# Substitutions across an antibody interface with a DUF2024 protein

Our target was a DUF2024 domain-containing protein from Nitrospirota, possibly a single domain of it: METVKVFDTWVEVPGRTLHFDVMTGDETTALKLANEHVAALGHRAVTVTAQECRFCHAEPLVMFSEQQQAEFRRSGGFIVSLPA

Our starting binder was this antibody Fv: VH: QVQLVQSGAEVKKPGASVKVSCKASGYTSTSLYIHWVRQAPGQGLEWMGRISLYVGFIKYAPRLQDRVTMTRDTSTSTVYMELSSLRSEDTAVYYCARFPSNEKDYWGQGTTVTVSS VL: DVVMTQSPLSLPVTLGQPASISCKSSQSLLDSKGDNLLNWFQQRPGQSPRRLIYEASNRLSGVPDRFSGSGSGTDFTLKISRVEAEDVGVYYCMQHEHELLTFGQGTRLEIK

Computed backbone of the complex, before any changes:
Amino acid sequence: METVKVFDTWVEVPGRTLHFDVMTGDETTALKLANEHVAALGHRAVTVTAQECRFCHAEPLVMFSEQQQAEFRRSGGFIVSLPA
Amino acid sequence: QVQLVQSGAEVKKPGASVKVSCKASGYTSTSLYIHWVRQAPGQGLEWMGRISLYVGFIKYAPRLQDRVTMTRDTSTSTVYMELSSLRSEDTAVYYCARFPSNEKDYWGQGTTVTVSS
Amino acid sequence: DVVMTQSPLSLPVTLGQPASISCKSSQSLLDSKGDNLLNWFQQRPGQSPRRLIYEASNRLSGVPDRFSGSGSGTDFTLKISRVEAEDVGVYYCMQHEHELLTFGQGTRLEIK
């Protein structure tokens, strides 16, 4: 059964702070997706880190929406944007 | 800034229900869940469960799962805890809280629920 | 459920003296990364609780350095090197290695 972990990301970019969670199975994929997300927003040459949420326990993928499950299967995870 | 603001004190009779709200403003890293913790007068802290405001996952403490219901309203950034079939031993202060992994935690101001006949 | 057992439950201390609080868990709190998912909370009279220590030994920002946590696996200790009047309150350990979070019973620290 596929499970989803939560990786929290804060990224400083010119003029603002990006804050989002990466919903995926492991840290390597979390960093990949976080870097892709930041790049898709037009930001390069920024340091991206991902911190596993230690108060978040893994949830079965089937508990997520149909759209989120599809994105997970397509890309290995999905992004949840959060307020900074 | 991060803030959790709860609804006001309640006085209830045994057998009734109470619904406490917790409005979240701001957000912290690694704090996906809002937790509910209660404290009876002169007693310790008891974890009741957690709910994710934005993804909707819920977990209840087994001792309370038959009587507790947690819900959310994402449009107002508010979570709710409802406790049914109230008994005198449910008299307590009810807190909502966020626990970031390596940052300070955030607690609501607490909601006093008094169950008396 | 993971049972968290604190001792002592009542701790009278002279101002300026050290204090030590034990917390024992019924199961290991080590996660797969080798971190102990154990927290210490302080609740001052009339206030909401606040966390002092995360992952057994790390102080949160703004917590005085007289507070320190130690231990691993099932046995943990919170120490206050020199108790001040503002330290009066109840101290709780809490684990989150398991998804059903549990608190210790609390230790009431008082100035004697």

I'll prefix heavy-chain residues with H: and light-chain residues with L:, leaving target residues bare. Numbering is sequential along each chain.

In the middle of the site lay the target loop from Q51 to E59. Its R54 met three acidic light-chain residues, while F55 sat between the two antibody chains. The heavy chain also reached the strand residues V6, D8, W10 and H19, along with two hydrophobic pairs, M63 with F64 and L82 with P83.

Structures and outcomes alike were computed rather than measured, so every binding change was a prediction. Each variant was built on and compared with the best design so far, which I'll call the incumbent.

## CDR-H1 at the target's strands

Let's begin with H:T28S, where the threonine only grazed W10 and H19. Introduced into the starting design, it produced no net change in predicted binding. Serine brushed the same residues and D8, suggesting that the missing methyl group had contributed little. The starting design remained the incumbent.

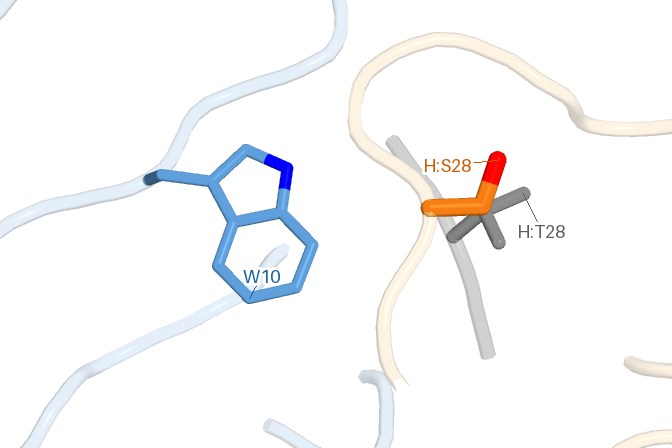
H:T28S is shown near W10, with the old side chain gray, the new one orange and the target's residues blue. Only one of the repeated predictions is pictured each time, with dashes for its possible hydrogen bonds; the text follows the consensus of the predictions, so the two can differ.

Next door, H:S29L replaced a serine that rested against D8 and W10. The change was neutral for modelled binding and was not kept. Leucine only skimmed D8, W10 and H19, while H:Y27 traded H19 and L82 for A84, and H:V55 reached F64. Gains and losses may have roughly cancelled.

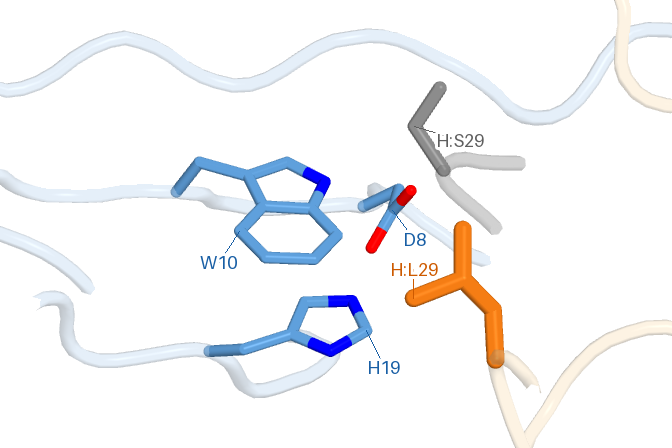
H:S29L is shown with D8, W10 and H19, the old binder laid onto the new pose.

## The loop around R54

In CDR-H3, H:S101N changed a serine that lay against R54 and hydrogen-bonded to its backbone. Compared with the incumbent, this variant was predicted to enhance affinity, and it became the new incumbent. Asparagine bonded to the backbones of both E52 and R54 and also contacted C53. Its longer amide side chain probably bridged a stretch of loop that the hydroxyl could not.

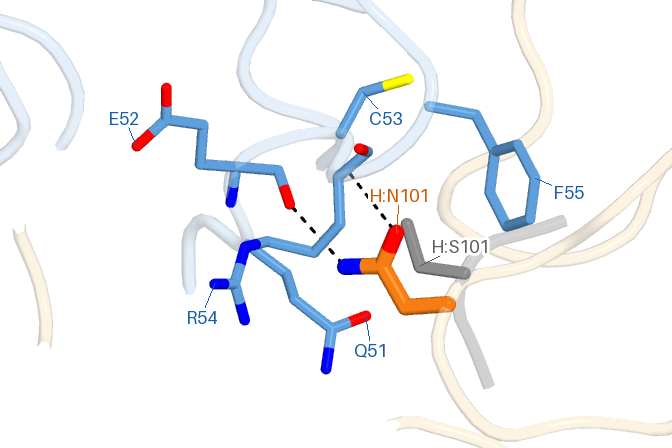
H:S101N is shown beside the target loop from Q51 to F55.

Over in CDR-L3, L:H96S replaced a histidine that touched R54 and F55, hydrogen-bonded to the R54 backbone, and used its own backbone to bond with H57. Introduced into the incumbent, it produced a loss in predicted binding. Serine kept the F55 and H57 interactions but lost both with R54, presumably because it was too short.

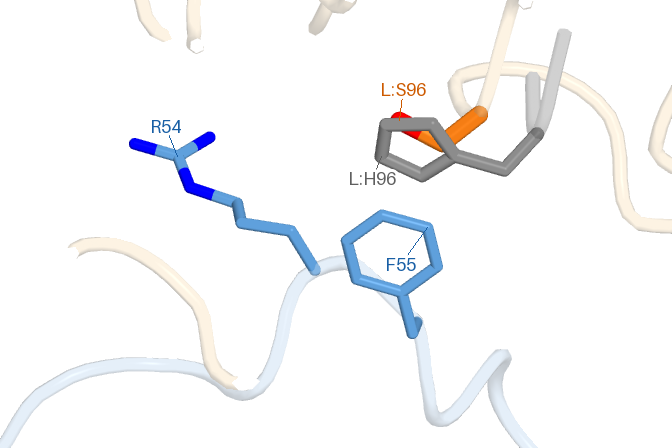
L:H96S is shown with R54 and F55.

L:D35K reversed the charge of a CDR-L1 aspartate that formed a salt bridge with R54. The change hurt computed binding. Lysine found no lasting partner on the target. The likely cost was the broken bridge, perhaps compounded by another positive charge near the arginine.

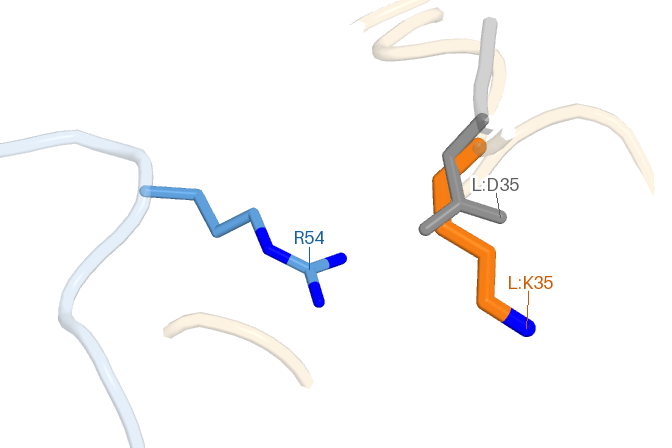
L:D35K is shown with R54.

Nearby, L:L37Y enlarged a leucine that made only glancing contact with R54. Relative to the incumbent, it was predicted to reduce affinity. Tyrosine did settle against R54, but L:K33 switched its salt bridge from E52 to E27, and H:L32 left C56. The ring may have disturbed its surroundings more than its own contact repaid.

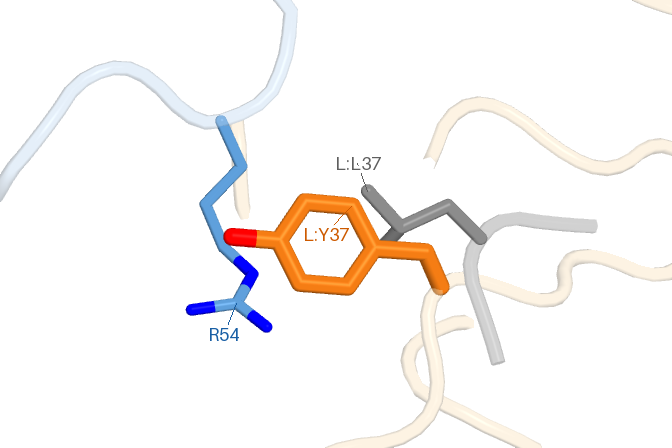
L:L37Y is shown beside R54.

## The heavy chain on the flanks of the site

In CDR-H2, H:F57V shrank a phenylalanine that leaned on E59, M63 and F64. It produced a large gain in predicted binding and joined H:S101N in the incumbent. Valine touched the same three residues, so the local contacts alone did not explain the gain. Farther off, H:S29 acquired a hydrogen bond to W10 and H:Y27 made contact with L82. Perhaps the smaller side chain let the heavy chain seat more comfortably.

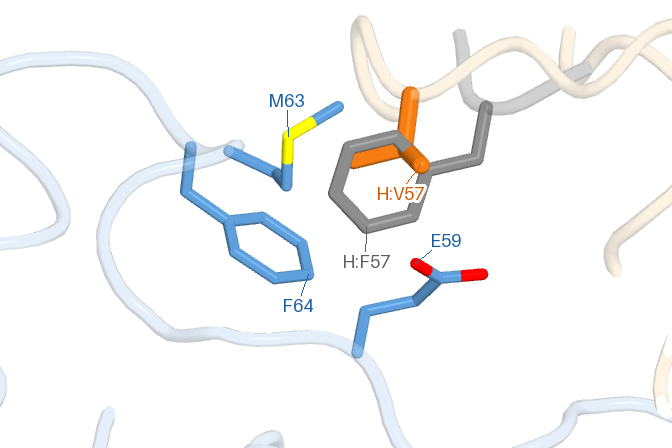
H:F57V is shown with E59, M63 and F64.

Back in CDR-H1, H:T30Y replaced a threonine that nestled among D8, Q51 and C53, its backbone hydrogen-bonded to D8. The change badly hurt modelled binding. Tyrosine held no stable contact with the target, and H:Y27 came away from H19 and L82. The ring was probably too big for the space that threonine had filled.

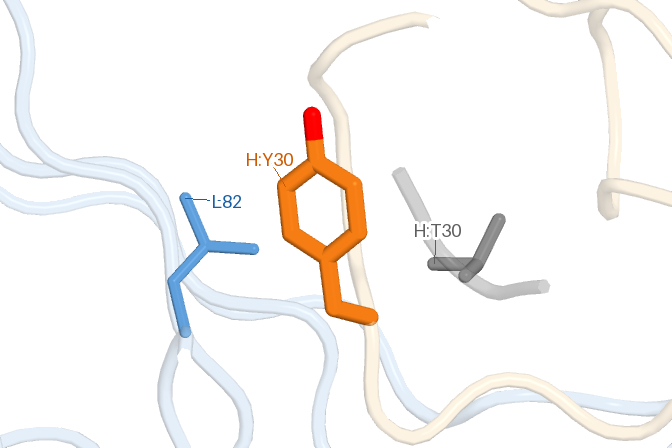
H:T30Y is shown near L82, with the old binder superimposed on the new pose.

H:Y33L exchanged a tyrosine that rested on C56. Against the incumbent, it was predicted to reduce affinity sharply. Leucine kept C56 and even added F55, but elsewhere in CDR-H1, H:Y27 lost H19, H:S29 lost its bond to W10, and H:T30 lost C53. One reading is that tyrosine helped position the whole CDR.

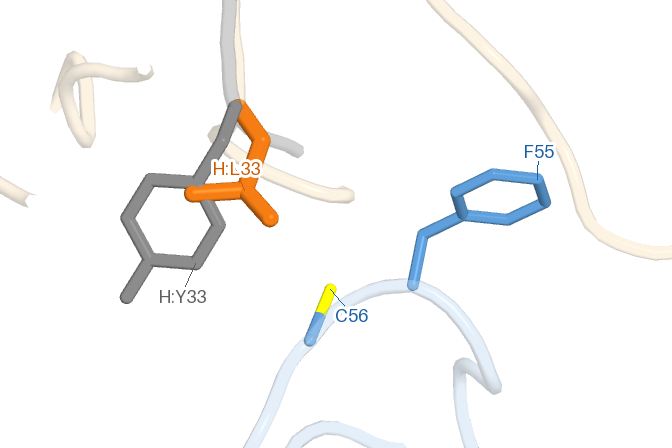
H:Y33L is shown with F55 and C56.

## CDR-H3 and CDR-L3 along the target backbone

H:N101V replaced the asparagine that bonded to the E52 and R54 backbones and lay against C53 and R54. Placed in the incumbent, it produced a large loss in computed binding. Valine touched Q51 and C53 but made neither hydrogen bond. The ranking here thus appeared to follow backbone bonding, with asparagine ahead of both serine and the nonpolar valine.

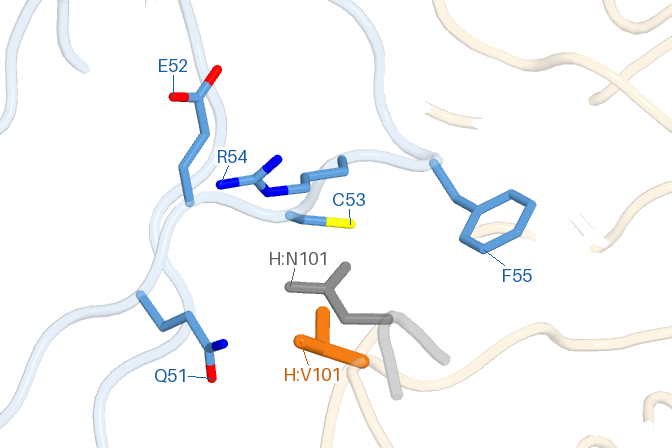
H:N101V is shown along target residues Q51 to F55.

L:H96A removed the histidine ring that sat against R54 and F55 and bonded to the R54 backbone. The change hurt predicted binding severely. Like serine, alanine retained F55 and the main-chain bond to H57 while giving up R54. That again pointed to the ring's hold on R54 as the likely missing piece.

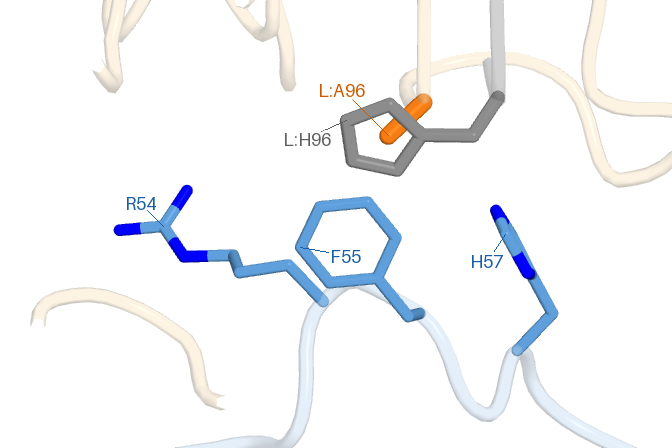
L:H96A is shown with R54, F55 and H57.

## The surfaces at P83 and C56

In CDR-H2, H:Y54V replaced a tyrosine that lay across L82 and P83. Compared with the incumbent, it was expected to reduce affinity greatly. Valine touched V80 and L82 but missed P83, while H:V57 lost M63 and H:K59 lost its salt bridge to E59. Trading a ring for valine had suited H:57, but here the longer reach seemed necessary to keep CDR-H2 in place.

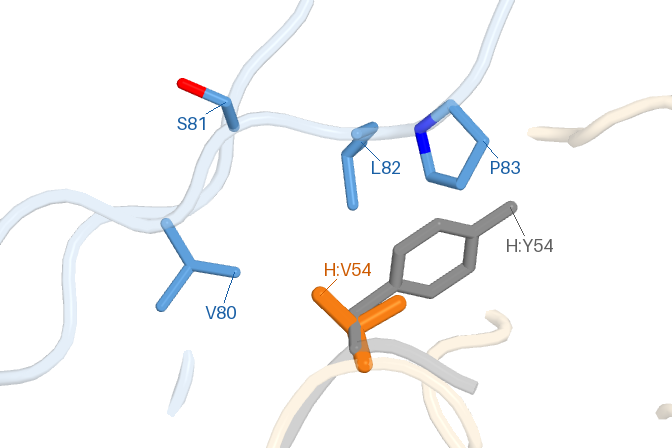
H:Y54V is shown with V80, S81, L82 and P83.

H:Y33T put a small polar residue in place of the tyrosine on C56. In the incumbent, it produced a steep loss in modelled binding. Threonine scarcely reached F55 and C56, and H:Y27 and H:S29 again lost contacts. Since neither leucine's hydrophobic bulk nor threonine's hydroxyl sufficed, the size and shape of the tyrosine probably mattered.

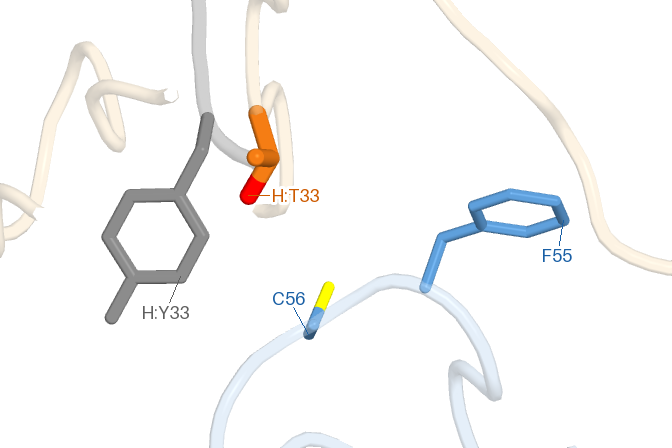
H:Y33T is shown beside F55 and C56.

## CDR-L3 against R54 and F55

L:H96S came up again, now in an incumbent carrying H:F57V, where the histidine still engaged R54, F55 and H57. This time the change hurt predicted binding greatly. Serine again lost both the packing and the hydrogen bond at R54, and the bond from H:S29 to W10 disappeared too. The improved heavy chain apparently could not compensate.

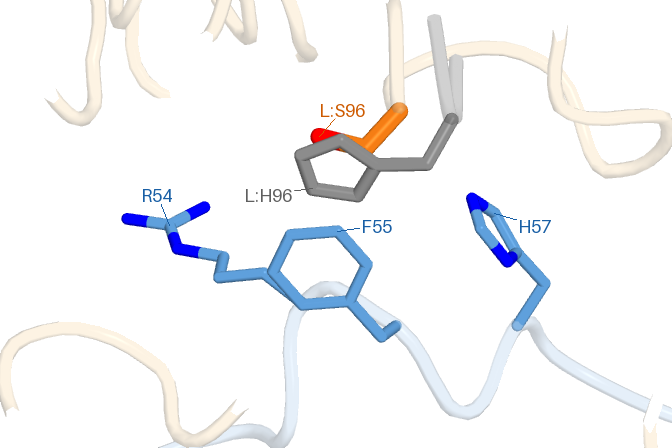
L:H96S is shown with R54, F55 and H57.

L:H96N substituted an amide for that same ring, with its packing against R54 and F55 and its bond to the R54 backbone. Set against the incumbent, it was predicted to reduce affinity by a wide margin. Notice that asparagine preserved the hydrogen bonds to R54 and H57 as well as the F55 contact. Like serine and alanine, however, it no longer packed against R54, suggesting that hydrogen bonding was not enough without the ring.

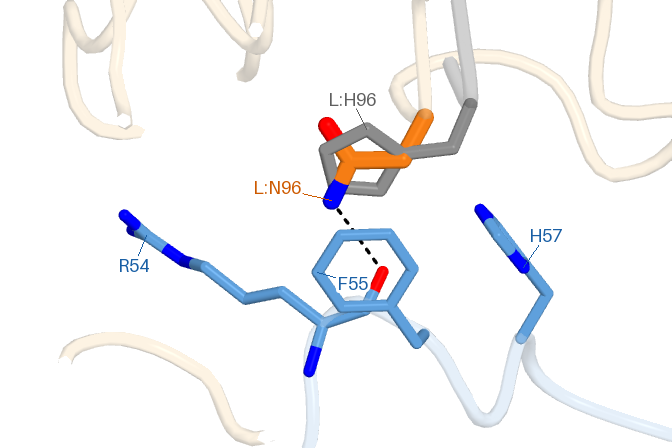
L:H96N is shown beside R54, F55 and H57.

## The interface as a whole

The best design overall carried H:F57V/H:S101N. It was predicted to bind far better than the start, with a confidently modelled interface.

Here is its sequence: VH: QVQLVQSGAEVKKPGASVKVSCKASGYTSTSLYIHWVRQAPGQGLEWMGRISLYVGVIKYAPRLQDRVTMTRDTSTSTVYMELSSLRSEDTAVYYCARFPNNEKDYWGQGTTVTVSS VL: DVVMTQSPLSLPVTLGQPASISCKSSQSLLDSKGDNLLNWFQQRPGQSPRRLIYEASNRLSGVPDRFSGSGSGTDFTLKISRVEAEDVGVYYCMQHEHELLTFGQGTRLEIK

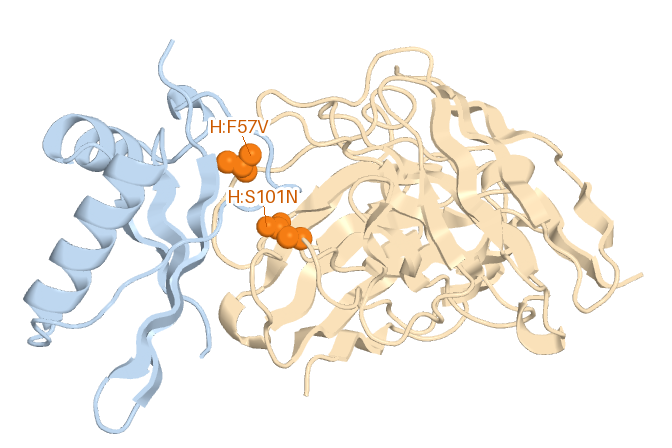
The whole final complex is shown with the target pale blue, the binder pale orange and the side chains of H:F57V/H:S101N as orange spheres.

So what did this target want from a binder? The predictions favored a close hold on the loop around R54. That meant asparagine at H:101 to bond with the backbone, histidine at L:96 to supply both a hydrogen bond and ring packing, and an acidic residue at L:35. L:D31 and L:E55 also paired with R54, and H:F99, L:M94 and L:L101 surrounded F55, although no variant tested those positions.

On the flanks, the predictions favored tyrosines at H:33 and H:54, with compact side chains at H:30 and H:57, namely threonine and valine. H:28 and H:29 each tolerated the one substitution tried.

They disfavored a positive charge at L:35, a bulky ring at H:30 or L:37, a nonpolar residue at H:101, and smaller replacements for the rings at H:33, H:54 and L:96. An added local contact was no guarantee of better predicted binding, so judge each substitution by what it does across the whole interface.